The target is an inner membrane protein from Halomonas.

Target sequence: MPWEEGTAANASRQLFREWIARVGDGNAEDRQILSALSDFIAMHGDSRFSNIAAELPNSNIKHRAGYFEIEDGKRLYLFNRASLTEAAAGYGRDRVIRTLETYNVLAKTDSGRRQKNYRLPGGGSTRFFVIDPDKLDAERGGE

Starting binder sequence: SFRLKRKMKKYVKKIKKEKDIDKILNLFLDFGEALLKYLPEAFPVFLDHYQQAEVTGDKKKIIEYVEKVLSQ

Predicted complex (target, then binder):
């Protein structure tokens, strides 16, 4: 597609600069969201999460944020919608989920979903966002 | 702030009128998000109630909790 010169070229440069500014702001926000989740797990991952495979509820957990699952020697962290809201406070809930998708943070999902259903210790079941903490490296921004 | 508490009261009114449990859970999340801004130290207790509500779908328990929070 041939480009016109002169006035059209100037308008195109202006639109491109504006686009670059918006993309840069979005990428920075993505890194902030990933960093917030990483910090939350570093701070609370042992005290507010327990193994989902346990037979009985862990009554020693104070202020439960979720569970973890052991897979191949590493933890995957299971967040519900409310604990994800706390971990990424200040960001829109839909924006946070889109960031998790863009950076392949969701290690497991049910077909056509962003969450996966799990049986809970002590009975019942619910859906979780399955967070791979290795995918929360903010320094990788936009791979 | 006063605006966030008024917002929380608005969500409680909407929850009481709503019949669809999925929409109720979304409104409960909106209440929780406002609670996080207004009274962040209470949010961990909200998390426990949210998980129970998500598992059971018990609207009455949701209403009991949100009214208790606002009465304090």
């Amino acid at each position: 597609m041939p480009w016109e010169e002169g006035t059209a070229a100037n308008a195109s440069r202006q639109l491109f600069r504006e686009w670059i500014a918006r993309v840069g702001d979005g990428n920075a926000e993505d890194r902030q969201i990933l960093s917030a989740l990483s910090d939350f797990i570093a701070m609370h991952g042992d005290s507010r999460f327990s193994n989902i495979a346990a037979e009985l509820p862990n009554s020693n957990i104070k202020h439960r944020a979720g569970y973890f699952e052991i897979e191949d020697g590493k933890r995957l962290y299971l967040f519900n919608r409310a604990s994800l809201t706390e971990a990424a406070a200040g960001y829109g809930r839909d924006r946070v989920i889109r960031t998790l998708e863009t950076y392949n943070v969701l290690a497991k999902t049910d077909s056509g979903r962003r969450q996966k259903n799990y049986r809970l210790p002590g009975g019942g079941s619910t859906r979780f966002f399955v967070i791979d903490p290795d995918k929360l490296d903010a320094e990788r921004g936009g791979e | 702030s006063f605006r966030l508490k008024r917002k929380m009261k608005k969500y409680v009114k909407k929850i009481k009128k709503e019949k669809d449990i999925d929409k109720i859970l979304n409104l409960f999340l909106d209440f929780g998000e406002a609670l996080l801004k207004y009274l962040p130290e209470a949010f961990p207790v909200f998390l426990d109630h949210y998980q129970q509500a998500e598992v059971t779908g018990d609207k009455k328990k949701i209403i009991e909790y949100v009214e208790k929070v606002l009465s304090q």

All structures and binding outcomes here are computed predictions, and none has been tested by experiment.

## Variant 1: positions 47 and 48

The starting binder is the first reference. In its third helix, Leu47 changes to Tyr and Asp48 to Asn. The leucine packs against target Ala82 and Ser83, while the aspartate grazes target Arg64.

The pair is predicted to diminish binding sharply, and no reliable complex emerges. Tyrosine may be too bulky here, though the lost charge could also matter.

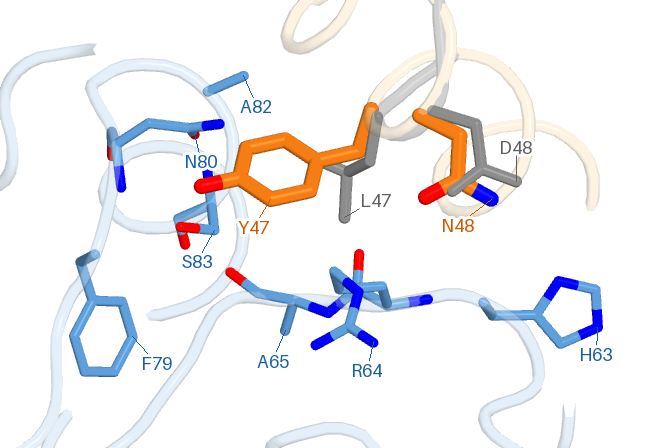
Leu47 to Tyr and Asp48 to Asn on the reference pose near target Arg64, Ala82 and Ser83, with old side chains gray, new ones orange and target residues blue. Here and below, any dashes link polar atoms that lie close in one sampled model; the text counts only contacts that most of the models share.

## Variant 2: position 51

Binder Gln51, in the third helix, changes to Ala. The glutamine brushes target Arg64, Tyr67, Asn80 and Leu120.

This substitution is expected to help, and the variant becomes the reference. Ala51 only grazes target Asn80, so the gain may come from removing a polar amide poorly suited to partly hydrophobic surroundings.

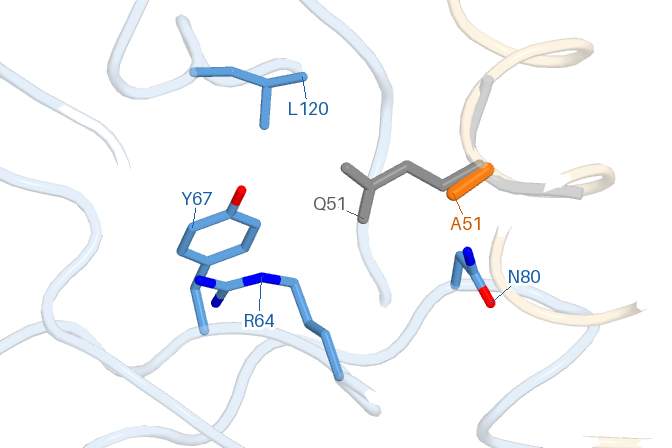
Gln51 to Ala near target Arg64, Tyr67, Asn80 and Leu120.

## Variant 3: positions 43 and 55

Binder Phe43 changes to Tyr and Val55 to Asn. These third-helix residues rest on target Glu86 and Thr126, respectively.

Together they are expected to hurt considerably. Tyr43 keeps its contact and adds a hydrogen bond to the backbone of target Ala82. Asn55 loses the packing on Thr126 and merely skims target Leu120 and Gly123 through Ser125, making it the likelier cause.

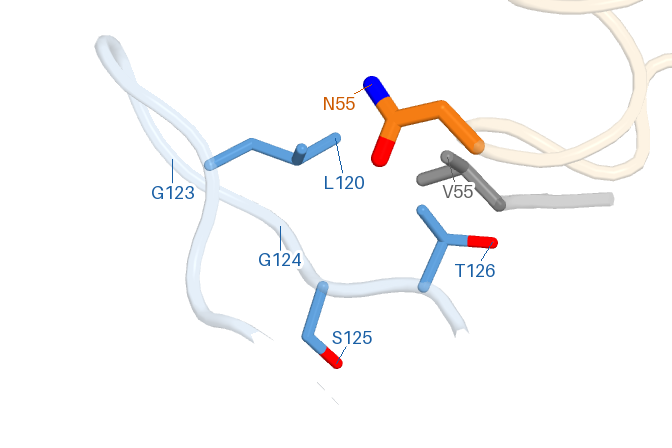
Val55 to Asn near target Leu120, Gly124 and Thr126.

## Variant 4: positions 29 and 43

Binder Leu29 changes to Trp and Phe43 to Lys. The leucine, in the second helix, lies against target Arg81, Ala82 and Arg93; the phenylalanine meets target Glu86.

Predicted binding is greatly diminished, with no dependable pose. Either crowding by tryptophan or loss of the phenylalanine ring could be responsible.

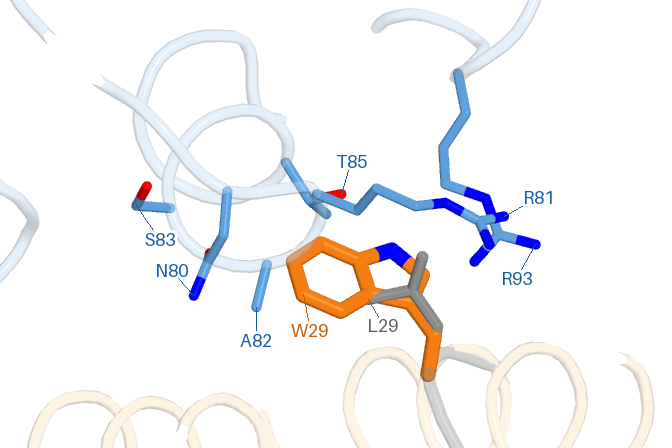
Leu29 to Trp on the reference pose near target Arg81, Ala82 and Arg93.

## Variant 5: positions 36 and 54

Binder Leu36 changes to Tyr and Glu54 to Arg. The second-helix leucine packs on target Thr85, and the third-helix glutamate hydrogen-bonds to target Thr126.

The combination is expected to hurt badly, and the binder cannot be placed with confidence. Tyrosine adds bulk, while arginine replaces a hydrogen-bond acceptor with a donor; either might disrupt the fit.

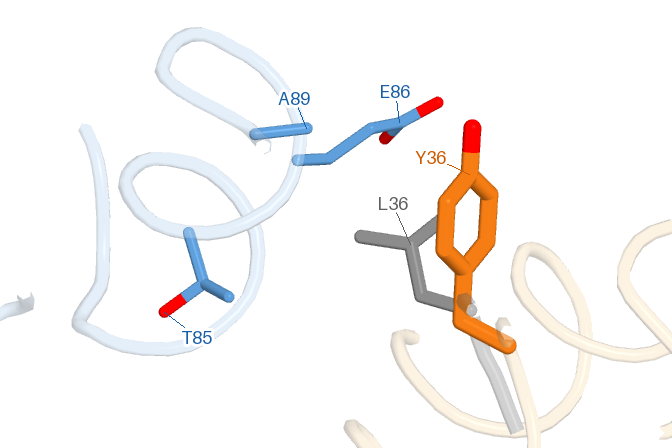
Leu36 to Tyr on the reference pose near target Thr85, Glu86 and Ala89.

## Variant 6: positions 26 and 43

Binder Asn26 changes to Asp and Phe43 to Tyr. The asparagine, in the second helix, hydrogen-bonds to target Arg81, and the phenylalanine rests on target Glu86.

This pair is predicted to boost binding, and both substitutions enter the reference. Asp26 forms a salt bridge with Arg81, which also gains a hydrogen bond from binder Tyr50. Tyr43 packs on target Ala82 and Glu86 and hydrogen-bonds to the Ala82 backbone. Each adds a polar interaction with little change in shape, so either may contribute. Tyrosine's presence here further implicates Asn55 in variant 3.

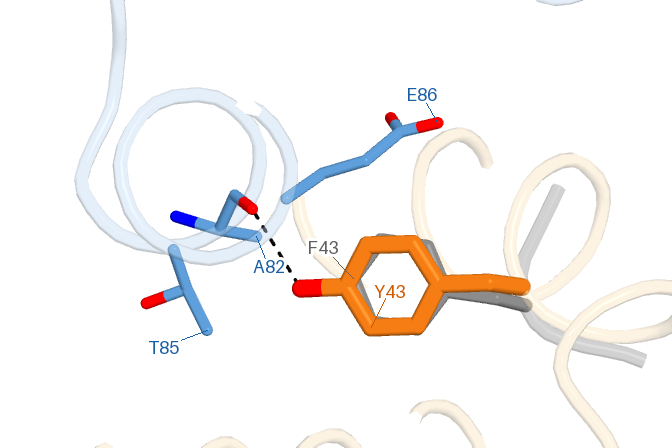
Phe43 to Tyr near target Ala82, Thr85 and Glu86.

## Variant 7: positions 46 and 55

In the binder's third helix, Phe46 changes to Val and Val55 to Asn. The phenylalanine just reaches target Ala82, while the valine packs on target Thr126.

A large loss of binding is predicted, without a trustworthy pose. Asn55 is again suspect, although shrinking Phe46 could also loosen the binder's own packing.

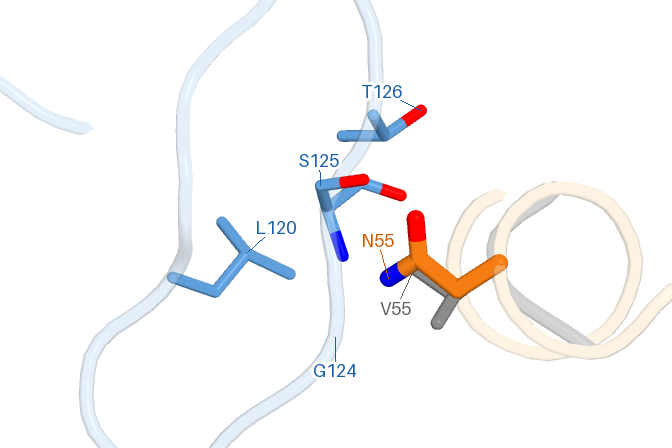
Val55 to Asn on the reference pose near target Leu120, Gly124 and Thr126.

## Variant 8: position 29

Binder Leu29, which sits against target Arg81, Ala82 and Arg93, changes to Trp.

On its own, this is expected to hurt severely. The binder adopts a different pose, with Trp29 on target Gly112 and Arg113. The large indole ring probably cannot fit where leucine does.

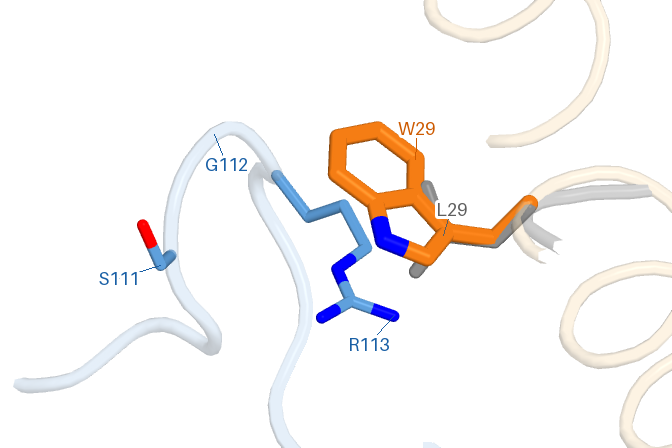
Leu29 to Trp near target Ser111, Gly112 and Arg113, with the reference binder laid onto the variant's pose.

## Variant 9: positions 29 and 47

Binder Leu29 changes to Gln and Leu47 to Lys. Both leucines pack on target Ala82, the first also touching target Arg81 and Arg93, the second target Ser83.

The substitutions are predicted to diminish binding steeply, leaving the pose uncertain. Both put polar groups where hydrocarbon covers a target alanine, and burying them is probably costly.

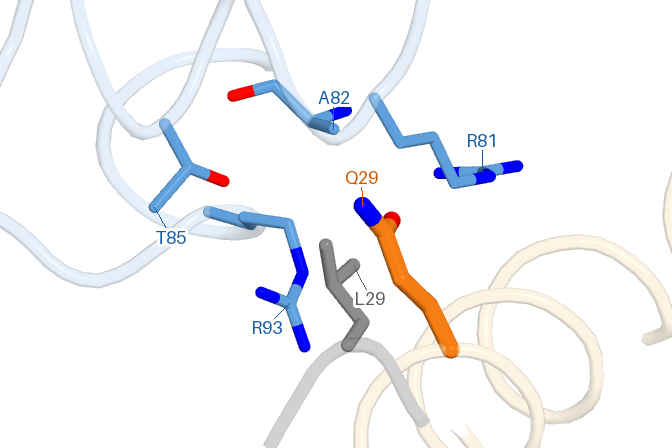
Leu29 to Gln near target Arg81, Ala82, Thr85 and Arg93.

## Variant 10: positions 25 and 43

Binder Leu25 changes to Phe and Tyr43 to Arg. The second-helix leucine grazes target Arg81; the tyrosine hydrogen-bonds to target Ala82 and packs on it and Glu86.

This variant is expected to hurt binding greatly and yields no credible complex. Arginine may be unable to replace the ring's packing, despite the acidic neighbor, but the larger Phe25 could share the blame.

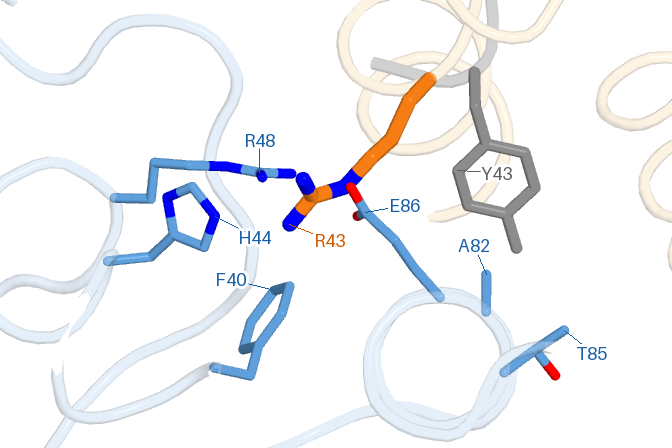
Tyr43 to Arg on the reference pose near target Arg48, Ala82 and Glu86.

## Variant 11: positions 25 and 51

Binder Leu25 changes to Ile and Ala51 to Leu. The original residues lightly touch target Arg81 and Asn80, respectively.

A boost in binding is predicted, and both substitutions are carried forward. Ile25 still only grazes Arg81. Leu51 makes light contact with target Arg64, Tyr67, Asn80, Leu120, Thr126 and Phe128, and binder Val55 gains packing on target Gly124. Hydrophobic coverage of these strands is a plausible explanation, though the substitutions are not tested separately.

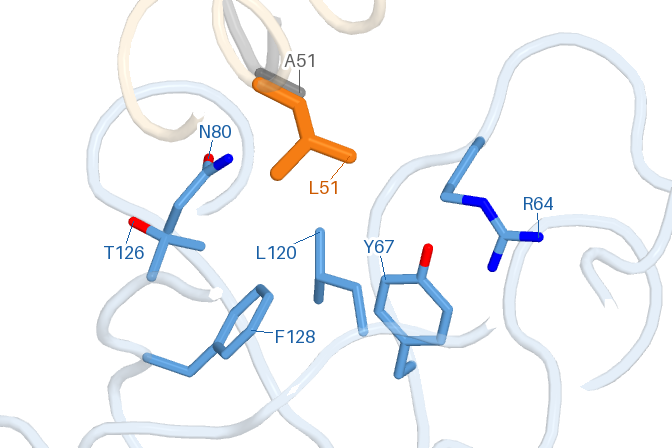
Ala51 to Leu near target Tyr67, Leu120, Thr126 and Phe128.

## Variant 12: positions 29 and 54

Binder Leu29 changes to Arg and Glu54 to Asn. The leucine contacts target Arg81, Ala82 and Arg93, and the glutamate hydrogen-bonds to target Thr126.

The pair is expected to hurt substantially, and no convincing pose results. Arg29 would bring positive charge beside two target arginines, while the shorter Asn54 might not reach its partner.

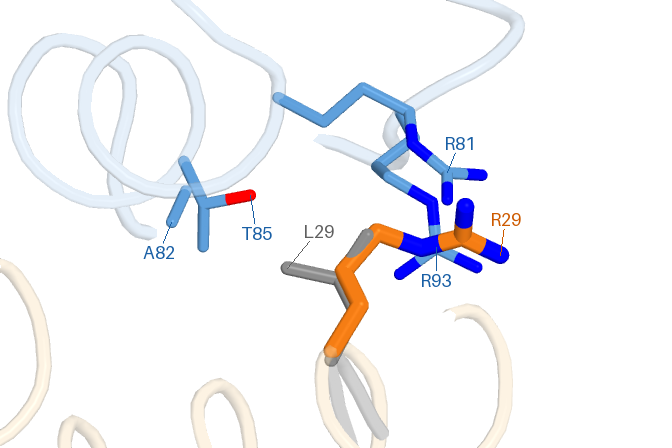
Leu29 to Arg on the reference pose near target Arg81, Ala82 and Arg93.

## Variant 13: position 36

Binder Leu36, which packs on target Thr85, changes to Val.

This modest trimming is predicted to diminish binding drastically, with no reliable placement of the binder. Valine is shorter and less favorable in helices, so leucine's particular shape seems to matter beyond its hydrophobicity.

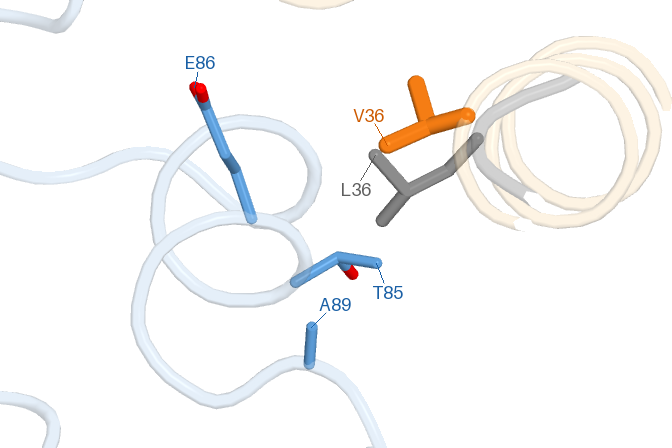
Leu36 to Val on the reference pose near target Thr85, Glu86 and Ala89.

## Variant 14: positions 44 and 51

Binder Pro44 changes to Val and Leu51 to Met. The third-helix proline rests against His63 in a target loop; the leucine skims a patch including target Tyr67, Leu120 and Phe128.

Together they are expected to hurt markedly, and the complex is poorly defined. Losing proline may relax the local backbone, or flexible methionine may fit less well.

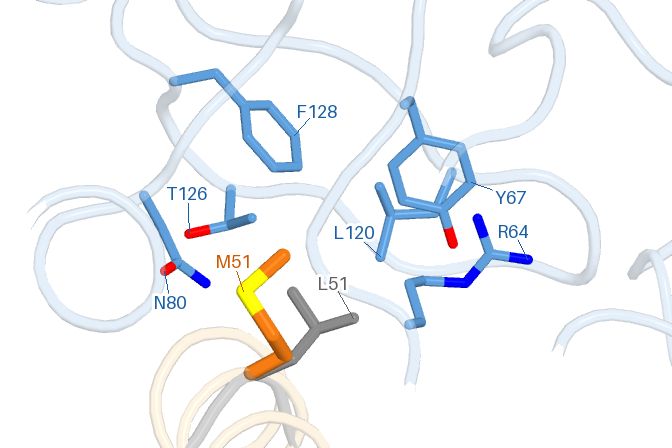
Leu51 to Met on the reference pose near target Tyr67, Leu120 and Phe128.

## Variant 15: positions 43 and 55

Binder Tyr43 changes to Lys and Val55 to Ser. The tyrosine engages target Ala82 and Glu86, and the valine packs on target Gly124 and Thr126.

Binding is predicted to diminish greatly, and the pose is unresolved. Both substitutions exchange a packing surface for a more polar side chain, probably weakening the third helix's hold.

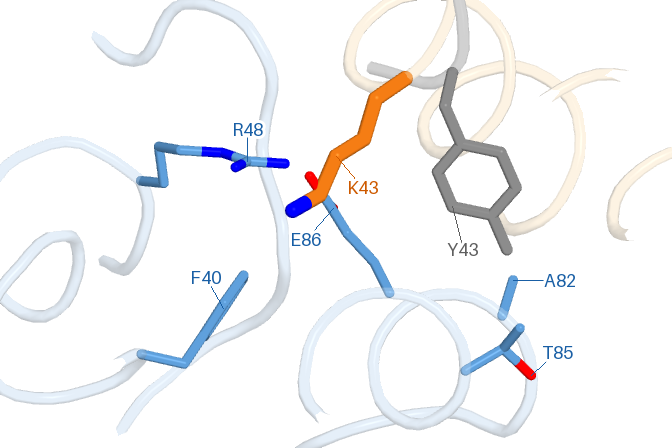
Tyr43 to Lys on the reference pose near target Arg48, Ala82 and Glu86.

## Variant 16: position 51

Binder Leu51, lightly touching target Arg64, Tyr67, Asn80, Leu120, Thr126 and Phe128, changes to Ile.

Predicted binding is essentially unchanged, so the reference keeps leucine. Ile51 packs more closely on target Leu120, Thr126 and Phe128 but loses the other contacts. This patch appears to accept either branched hydrophobic shape.

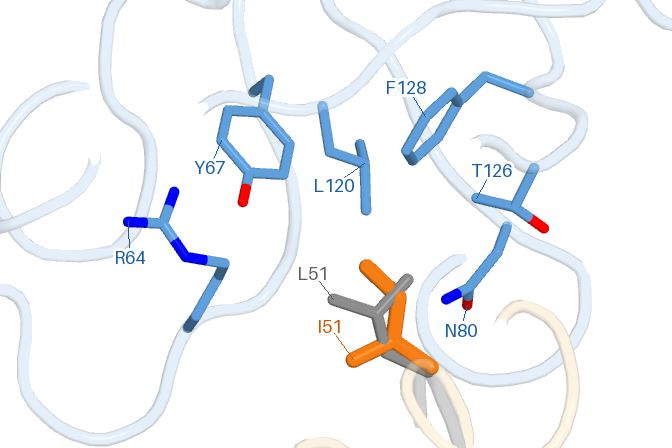
Leu51 to Ile near target Leu120, Thr126 and Phe128.

## Variant 17: positions 36 and 43

Binder Leu36 changes to Met and Tyr43 to Phe. The leucine lies on target Thr85; the tyrosine packs on target Ala82 and Glu86 and hydrogen-bonds to the Ala82 backbone.

These substitutions are expected to hurt heavily, giving no dependable complex. Phenylalanine lacks the hydrogen-bonding hydroxyl, but earlier references accommodate it, so Met36 may be the greater problem.

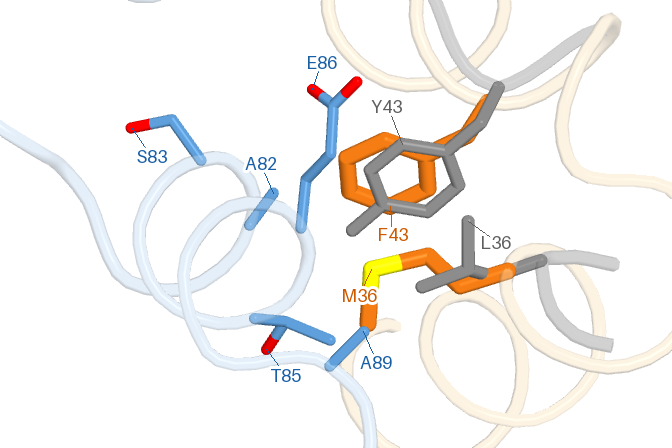
Leu36 to Met and Tyr43 to Phe on the reference pose near target Ala82, Thr85 and Glu86.

## What the target favors

The best design is variant 11, which differs from the start by Leu25 to Ile, Asn26 to Asp, Phe43 to Tyr and Gln51 to Leu. Its interface is confidently modelled, and it is predicted to bind far better than the starting binder.

Final binder sequence: SFRLKRKMKKYVKKIKKEKDIDKIIDLFLDFGEALLKYLPEAYPVFLDHYLQAEVTGDKKKIIEYVEKVLSQ

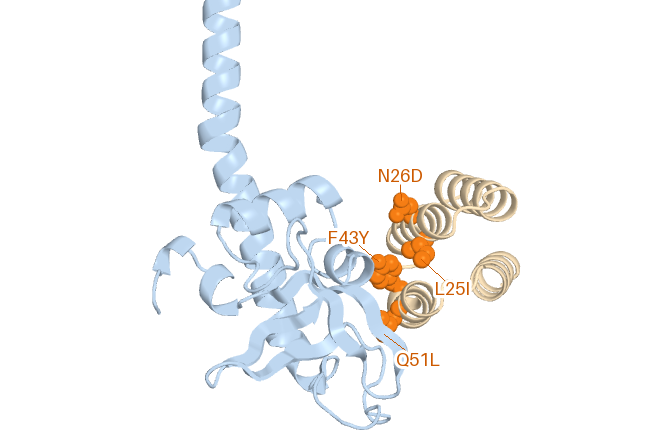
The final complex, with the target pale blue, the binder pale orange and substituted side chains as orange spheres.

The predictions favor acidic binder residues facing the target's helical arginines: Asp26 pairs with Arg81, and Asp30 and Glu33, both left unvaried, pair with Arg93. Binder leucines at 29, 36 and 47 cover target Ala82, Ser83 and Thr85. Binder Tyr43 and Tyr50 combine ring packing with hydrogen bonds to target Ala82 and Arg81, respectively, while binder Pro44 meets target His63. Against the target's strands, the favored binder residues are leucine or isoleucine at 51, a hydrogen-bonding glutamate at 54 and valine at 55.

The clearest substitutions to avoid are tryptophan at binder position 29 and valine at 36, each predicted to be very damaging alone. Paired substitutions also argue, less directly, against polar or bulky residues at 47, polar residues at 29 and 55, and positive charge at 43.